Side-chain swaps in a minibinder against a DUF3892 protein

The surface we want to cover belongs to a DUF3892 domain-containing protein from Bacillales. Its strands present a phenylalanine, a tyrosine and an arginine, and the neighbouring loops and helical turns mix leucines with aspartates. Our binder, 94 residues long, meets this surface mainly with its own strands.

Here is the target: MMNNERERFIAAQRNGDGDLTKFQTSSGRVLDYQQALQEVQSGSIAGVNVFKGKDDEMYIRGDADGDPTNNLDQLPQF

And here is the starting binder: SNYSEPIYIYVYEDEPKGLEIELAVEDGKKLIIMIKDKNNIDSYNIKDEKSAEETAERVLKNFGVSEKEIKLILKEVAKKFKELMKELKKALSQ

Predicted starting complex, target first:
């Protein structure tokens, strides 16, 4: 109860095609995209949500709350 | 779910890029615009047709889309916004 502050993504990696492939969390963990999806889906990561696209694929999407720190394209690369 | 059909934007300069724009109503109330590039989705709160167009224009400029093409895309954004609001009003009047 005392510390229920969620982690955040603090960095991201992309492959040569430009797709997001990995995220680094504020606790130092490195997650691949599918692991990150599971963490976001479980509510473990702040500022992001899971969106089901028209292709029926699941995507990590920054919350549309007007906070630019939630935009994944703003994450530094690592 | 209540969202528009996507607007597909293809950029063929040394690589094909599929940009995709969608407008949505989430939770029955929140108007958003989503712009997808590869698996990266950015979403933005919007309040009206003007804010949807301004947001789309800003983001498309950052992707290097030409002014001429942006103008055509913004006409489609306005059309999709009107269609979405019509569907929302119909749903709320039930």
């Amino acid at each position: 109860m005392m510390n229920n502050e969620r982690e955040r993504f603090i960095a991201a990696q992309r492959n040569g095609d430009g797709d997001l492939t990995k995220f680094q969390t504020s606790s130092g963990r490195v997650l691949d995209y599918q692991q990150a999806l599971q963490e976001v889906q479980s509510g473990s990561i702040a500022g992001v949500n899971v969106f089901k696209g028209k292709d029926d694929e699941m995507y990590i999407r920054g919350d549309a709350d007007g906070d630019p720190t939630n935009n994944l394209d703003q994450l530094p690369q690592f | 779910s209540n969202y528009s059909e996507p607007i597909y934007i293809y950029v063929y300069e040394d690589e094909p890029k599929g940009l995709e724009i969608e407008l949505a109503v989430e939770d029955g109330k929140k108007l958003i615009i989503m712009i997808k590039d590869k698996n990266n989705i950015d979403s933005y709160n919007i309040k009206d047709e003007k804010s949807a167009e301004e947001t789309a224009e800003r983001v498309l400029k950052n992707f290097g889309v030409s002014e001429k093409e942006i103008k055509l895309i913004l006409k489609e954004v306005a059309k999709k916004f009107k269609e979405l609001m019509k569907e929302l009003k119909k749903a709320l009047s039930q």

At the outset, the binder's Met34, Lys36 and Ile41 lie over the target's Phe51, Tyr59 and Arg61, and its fourth strand runs past the target's Gly62 and Ala64. Each mutant is built on the best design so far, the current lead, and compared with it. All structures and binding effects here are computed rather than measured, so they may be mistaken.

1. We begin with Lys36 to Phe and Asn40 to Asp, which together are expected to weaken the complex. In the starting binder, Lys36 rests on the target's Tyr59, and Asn40 on the target's Leu20 and Asp73. The mutant cannot be placed reliably on the target, so we can neither describe its contacts nor divide the blame. We keep the starting design.

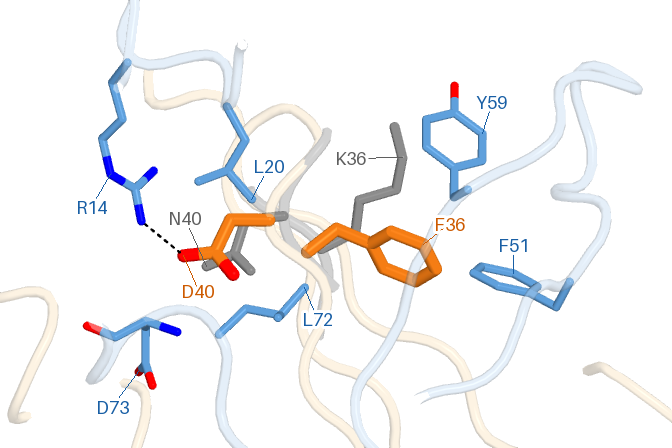
Lys36 to Phe and Asn40 to Asp, with old side chains gray, new ones orange, and target residues, including Leu20, Tyr59 and Asp73, blue. Dashes in these pictures mark polar contacts in a single prediction; some don't hold up in repeat predictions, and the text doesn't count them.

2. Glu53 to Val with Phe63 to Ile appears to improve predicted binding greatly. Both sit in the binder's first helix, and neither touches the target steadily, before or after. Elsewhere, binder Glu13 gains a salt bridge to target Lys54, and binder Asp42 settles against target Leu72, hydrogen-bonding to its backbone. The effect may be indirect, perhaps through how the helix supports the strands. Both swaps go forward.

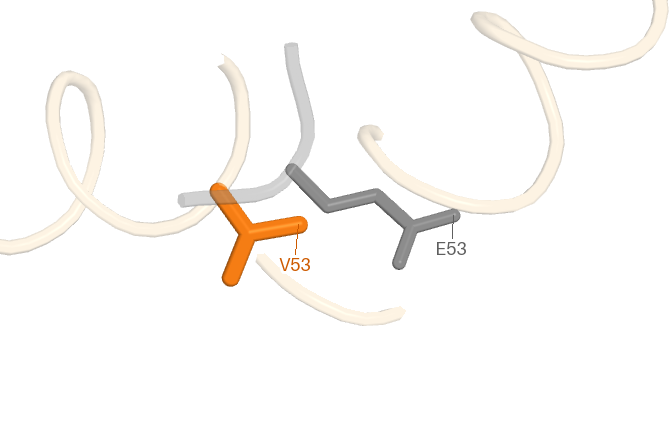
Glu53 to Val, with no target residue near enough to draw.

3. With Ser43 to Thr, the binder's modelled hold on the target loosens. Either residue, here on the fourth strand, touches the target's Arg61 and hydrogen-bonds to the backbone of its Gly62 and Ala64. Threonine, however, loses the main-chain-to-main-chain bond with Gly62, suggesting that its extra methyl group nudges the backbones out of alignment. Serine stays.

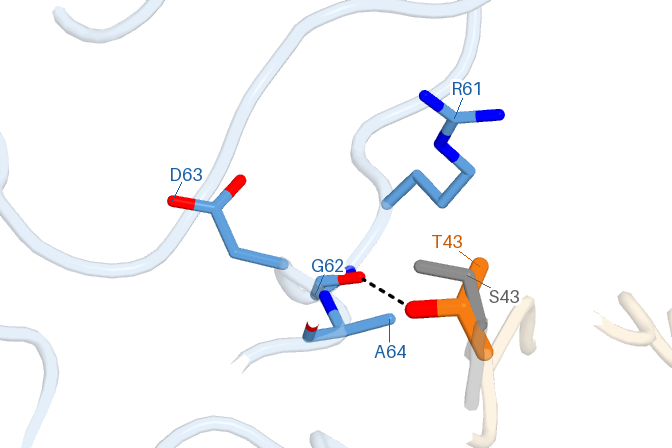
Ser43 to Thr, beside the target's Arg61, Gly62 and Ala64.

4. Note that Tyr44 to Glu is expected to weaken the complex severely. This fourth-strand tyrosine only grazes the target's Ala64, Asn71 and Asp73, and glutamate still grazes the first two. Its binder neighbours suffer, though: Asp42 no longer rests on target Leu72, and Ser43 loses hydrogen bonds to target Gly62 and Ala64. Perhaps the ring steadies the strand, or an acid is unwelcome near Asp73. We keep tyrosine.

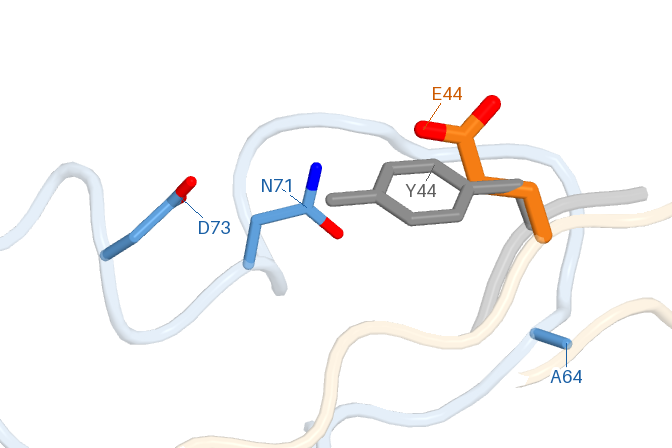
Tyr44 to Glu, near the target's Ala64, Asn71 and Asp73.

5. Lys36 to Gly appears to impair predicted binding badly. From the third strand, lysine lies against the target's Tyr59, while the glycine mutant finds no dependable docking arrangement. Lysine's long hydrocarbon stem can cover an aromatic ring, whereas glycine offers no side chain and tends to destabilize strands. Either could matter, and the current lead stands.

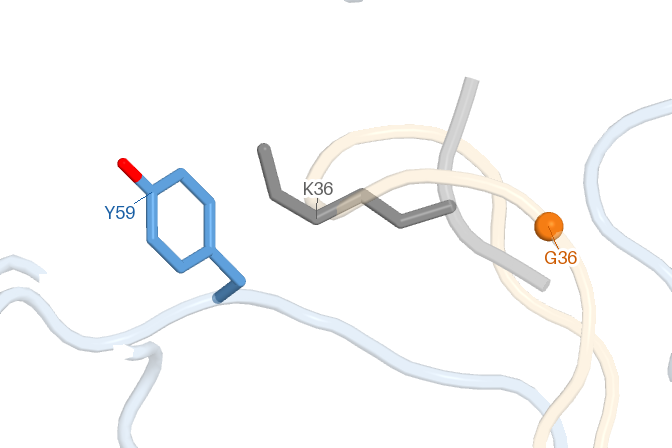
Lys36 to Gly, next to the target's Tyr59.

6. With Lys30 to Leu and Asn40 to Asp, the computed hold loosens. Position 30, on the third strand, has no lasting target contact either way. Residue 40 stays on target Leu20 and trades a hydrogen bond to the target's Gly18 backbone for a salt bridge to its Arg14 and contacts with its Leu72 and Asp73. That looks attractive, so the contacts do not explain the result. Neither swap is kept.

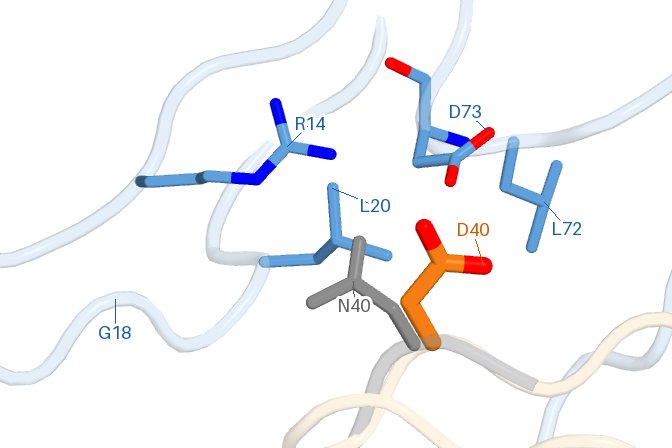
Asn40 to Asp, among the target's Arg14, Gly18, Leu20, Leu72 and Asp73.

7. Glu22 to Ile with Asn45 to Pro is expected to strengthen the complex. On the second strand, glutamate hardly reaches the target's Phe51, while isoleucine sits against it. On the fourth, proline gives up a hydrogen bond to the target's Ala64 backbone but lies against both Ala64 and Gly66, and binder Ile32 now meets Ala64 too. Better nonpolar contact is a plausible reason, though we cannot credit either swap alone. Both join the current lead.

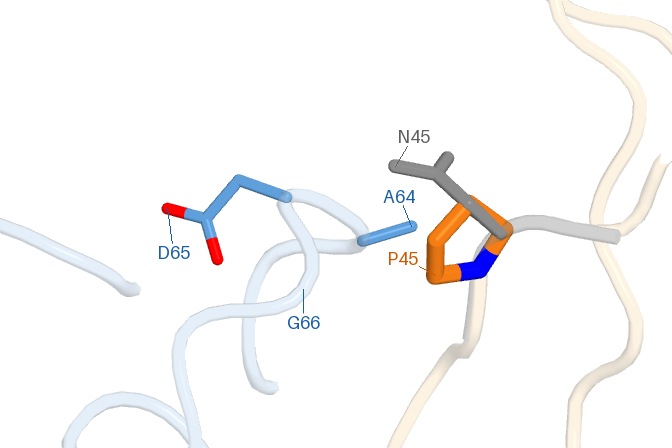
Asn45 to Pro, beside the target's Ala64, Asp65 and Gly66.

8. Lys36 to Glu with Asp42 to Glu appears to impair modelled binding sharply. Residue 36 leaves the target's Tyr59, and the longer acid at 42, on the fourth strand, still faces the negative charge of target Asp73. Binder Ile41 also loses its main-chain hydrogen bond with target Gly62. Losing lysine may be enough to explain this, as the fifth mutant suggests. We drop both swaps.

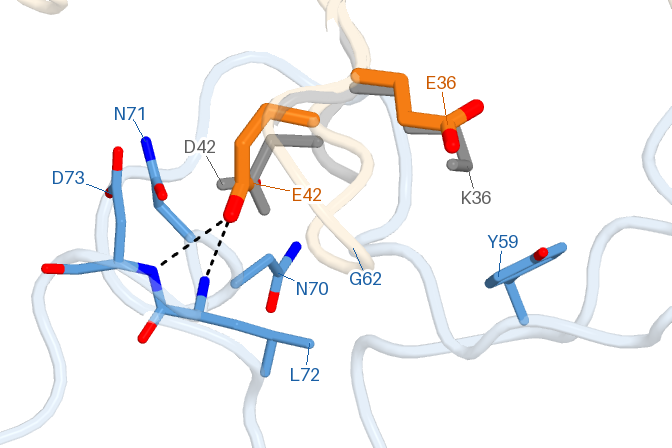
Lys36 to Glu and Asp42 to Glu, with the target's Tyr59, Gly62, Leu72 and Asp73.

9. With Tyr8 to Phe and Met34 to Lys, the predicted hold loosens greatly. In the current lead, Tyr8 on the first strand and Met34 on the third both touch target Phe51, and Met34 also lies along target Arg61. No trustworthy placement emerges for the mutant. A positive charge beside that arginine is a reasonable suspect, but the lost hydroxyl is not tested separately. Neither swap survives.

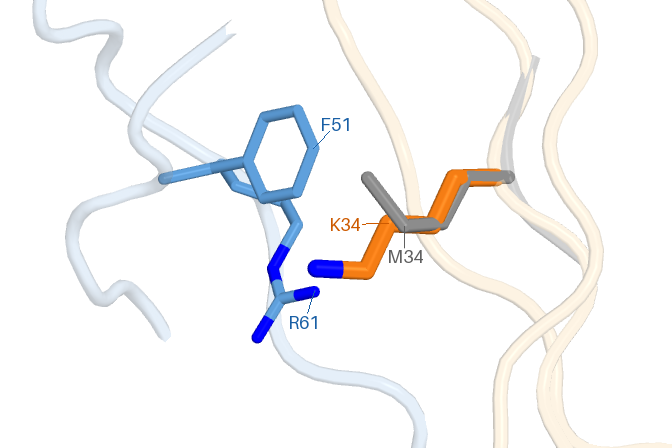
Met34 to Lys, with the mutant laid onto the earlier design's pose beside the target's Phe51 and Arg61.

10. Note that Asn40 to Ala is expected to strengthen the complex. In the current lead, this asparagine at the start of the fourth strand hydrogen-bonds to the target's Arg14 and touches its Leu20 and Asp73. Alanine keeps only Leu20. Polar groups must shed water to enter an interface, and we may infer that their bonds here do not repay that cost. Alanine goes forward.

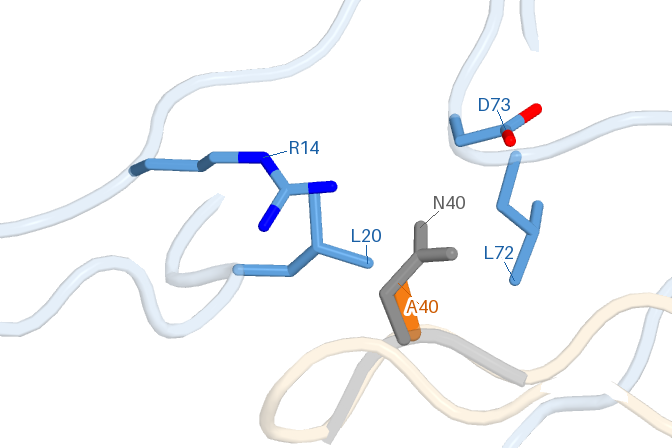
Asn40 to Ala, among the target's Arg14, Leu20, Leu72 and Asp73.

11. Lys36 to Gly with Asp42 to Ser appears to impair computed binding severely. Serine replaces a charge repulsion with a hydrogen bond to target Asp73, which sounds helpful. But glycine abandons target Tyr59, binder Tyr8 leaves target Phe51, and binder Lys38 leaves target Asp17 and Gly18. Since the glycine swap is damaging alone, it probably masks whatever serine does. The current lead remains.

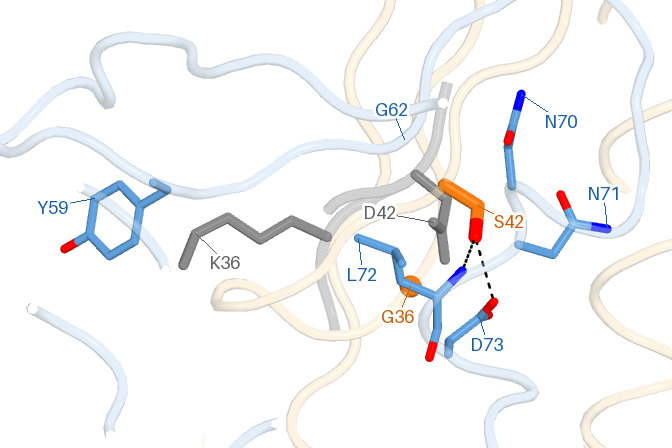
Lys36 to Gly and Asp42 to Ser, with the target's Tyr59, Asn71, Leu72 and Asp73.

12. With Lys38 to Tyr, the modelled hold is essentially unchanged. From a binder loop, lysine hydrogen-bonds to the backbone of the target's Asp17 and touches its Gly18 and Asp19. Tyrosine lies against all three without that bond, so a positive charge seems dispensable here, despite the nearby acids. With no clear gain, we keep lysine.

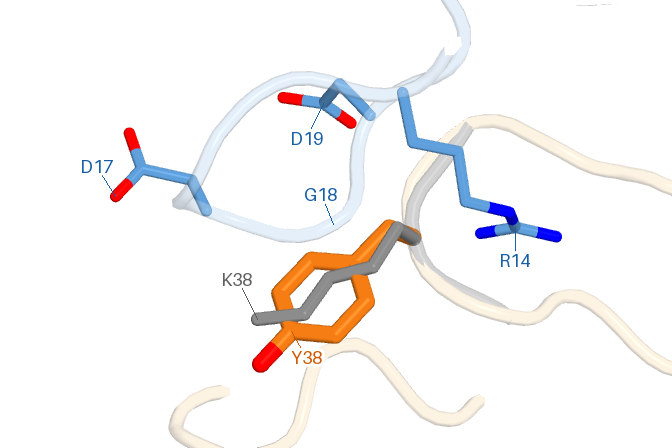
Lys38 to Tyr, beside the target's Asp17, Gly18 and Asp19.

13. Glu20 to Arg with Met34 to Glu is expected to weaken the complex greatly. Residue 20, on the second strand, merely goes from brushing target Lys54 to brushing target Phe51. The new Glu34 forms a salt bridge with target Arg61, yet binder Ile22 comes off Phe51 and binder Lys36 comes off target Tyr59. A salt bridge may be poor compensation for putting charge on an aromatic patch. We discard the pair.

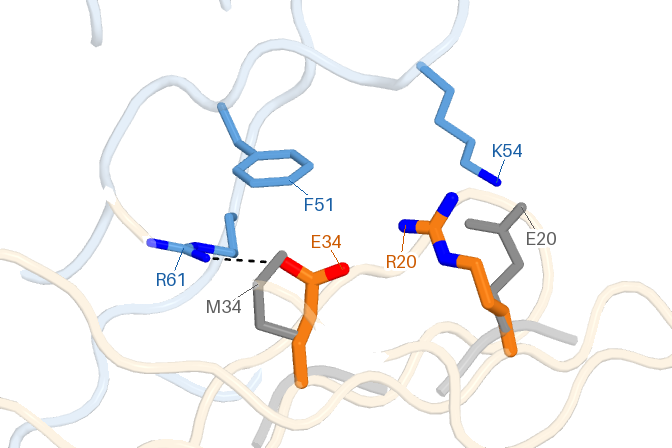
Glu20 to Arg and Met34 to Glu, with the target's Phe51, Lys54 and Arg61.

14. Ile41 to Ala appears to impair predicted binding. From the fourth strand, isoleucine reaches the target's Phe51, Tyr59 and Arg61 at once. Alanine preserves the main-chain bond to target Gly62 and still touches Phe51 and Arg61, but falls short of Tyr59. It presumably leaves this space underfilled, and isoleucine stays.

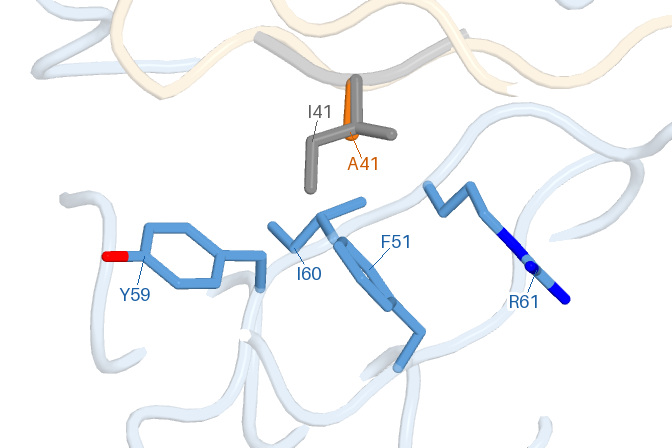
Ile41 to Ala, against the target's Phe51, Tyr59 and Arg61.

15. With Met34 to Tyr, the computed hold loosens drastically. Methionine spans the target's Phe51 and Arg61. Tyrosine hydrogen-bonds to the arginine but loses the phenylalanine, and binder Ser43 loses its main-chain bond with target Gly62. A flexible, nonpolar chain seems to fit where a rigid ring does not, which also agrees with the mutants carrying lysine or glutamate here. We keep methionine.

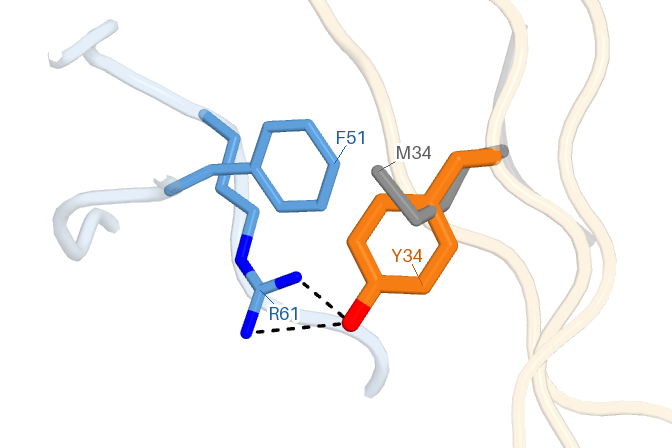
Met34 to Tyr, beside the target's Phe51 and Arg61.

16. Note that Ile22 to Met with Asp42 to Gly is expected to weaken the complex. Methionine still covers target Phe51. Glycine, though, gives up aspartate's contacts with the target's Asn71 and Leu72 and its hydrogen bonds to the Leu72 and Asp73 backbone. The main-chain bond from binder Ser43 to target Gly62 also goes. These losses may outweigh any relief from charge repulsion, and neither swap is kept.

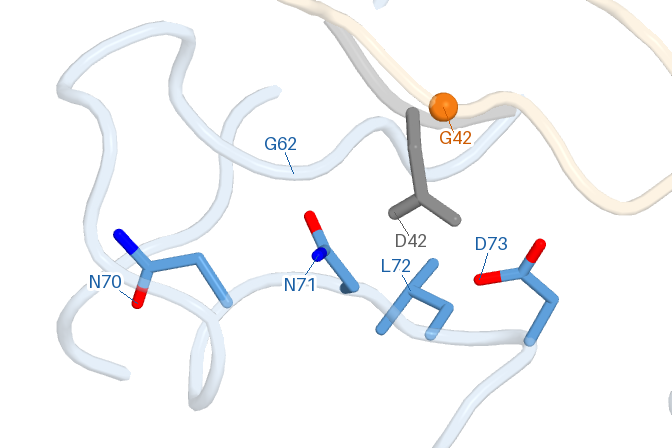
Asp42 to Gly, with the target's Gly62, Asn71, Leu72 and Asp73.

17. Glu26 to Arg with Ile41 to Leu appears to impair modelled binding. On the second strand, a salt bridge to target Arg61 becomes a meeting of positive charges. Meanwhile leucine, like alanine before it, misses target Tyr59, hinting that shape matters as well as size. Either swap could be responsible, and the current lead stands.

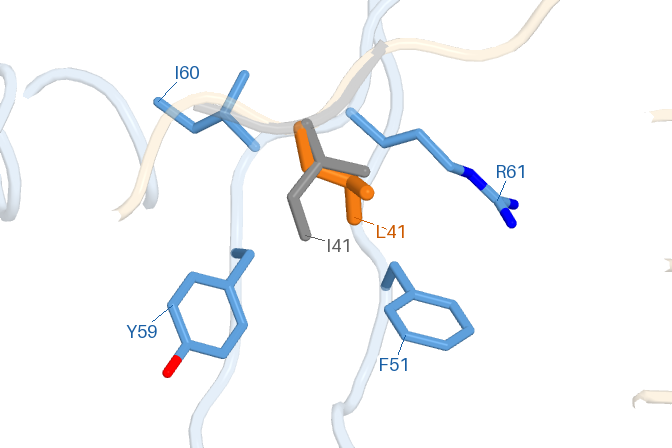
Ile41 to Leu, against the target's Phe51, Tyr59 and Arg61.

18. With Pro45 to Asn and Ile63 to Leu, the predicted hold stays about the same. Asparagine regains its hydrogen bond to the target's Ala64 backbone but does not touch its Gly66, and binder Ile32 leaves Ala64. From the helix, leucine now leans on target Asp73, which isoleucine only skims. These changes may cancel, or each may matter little. We retain proline and isoleucine.

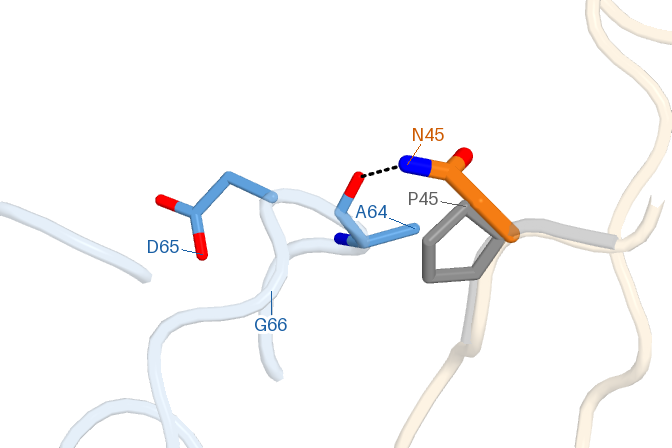
Pro45 to Asn, beside the target's Ala64, Asp65 and Gly66.

19. Tyr8 to Leu with Asn39 to Ile is expected to weaken the complex severely. Binder Tyr8 rests on target Phe51, while Asn39, in a binder loop, nestles among the target's Asp19, Leu20 and Tyr59 and hydrogen-bonds to the first two. Neither replacement keeps a steady contact. Isoleucine cannot supply an amide's hydrogen bonds, which may be part of the cause, but the lost ring could matter too. We keep neither.

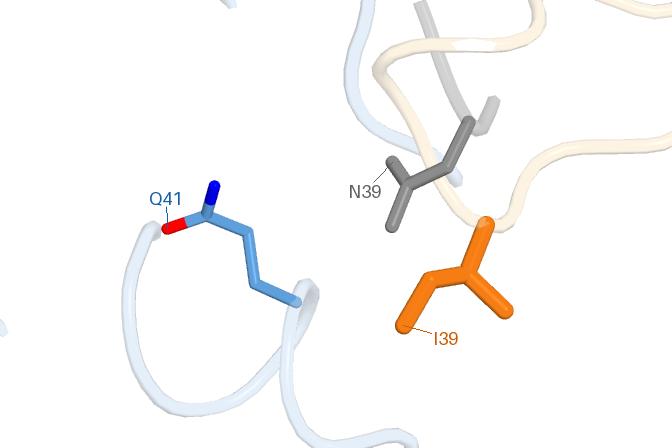
Asn39 to Ile, with the old binder laid onto the new pose and the target's Gln41 drawn.

Our best design overall is therefore the tenth mutant, which is predicted to bind far better than the start, with a well-defined interface. It carries Glu22 to Ile, Asn40 to Ala, Asn45 to Pro, Glu53 to Val and Phe63 to Ile.

Here is its sequence: SNYSEPIYIYVYEDEPKGLEIILAVEDGKKLIIMIKDKNAIDSYPIKDEKSAVETAERVLKNIGVSEKEIKLILKEVAKKFKELMKELKKALSQ

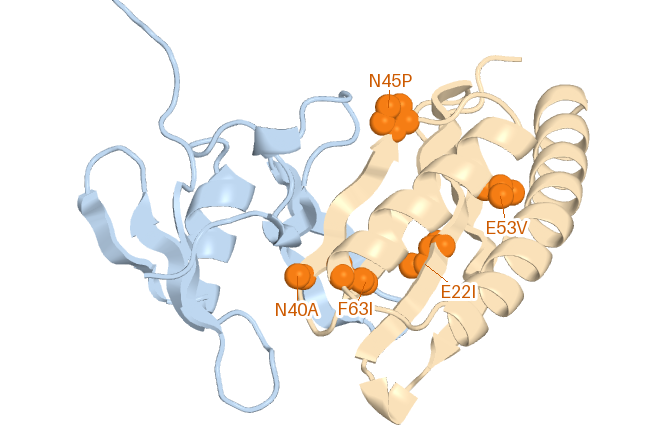
The whole final complex, with the target pale blue, the binder pale orange, and side chains that differ from the start as orange spheres.

So what does this target want from a binder? The predictions favor well-shaped, largely nonpolar cover over its Phe51, Tyr59 and Arg61. On the binder, that means a flexible methionine at 34, a branched isoleucine at 41 and the long side chain of lysine at 36. The binder's Tyr8, Ile22 and salt-bridging Glu26 complete this patch, although their evidence comes only from paired swaps.

They also favor a fourth strand whose backbone pairs with the target's Gly62, with a small serine at binder position 43, tyrosine at 44 and alanine at 40. The binder's Asn39 and Asp42 supply hydrogen bonds to the target's backbone and seem worth keeping, though neither is tested alone. Its Val53 and Ile63 help as a pair with almost no direct contact, while positions 38 and 45 look more tolerant.

What the predictions discourage is charge or a bulky ring at binder position 34, replacing the lysine at 36, a smaller or differently branched residue at 41, added branching at 43, and an acid at 44. And treat a new salt bridge or hydrogen bond with caution: in these models, mutants that gain one while uncovering the target's aromatic patch still fare much worse.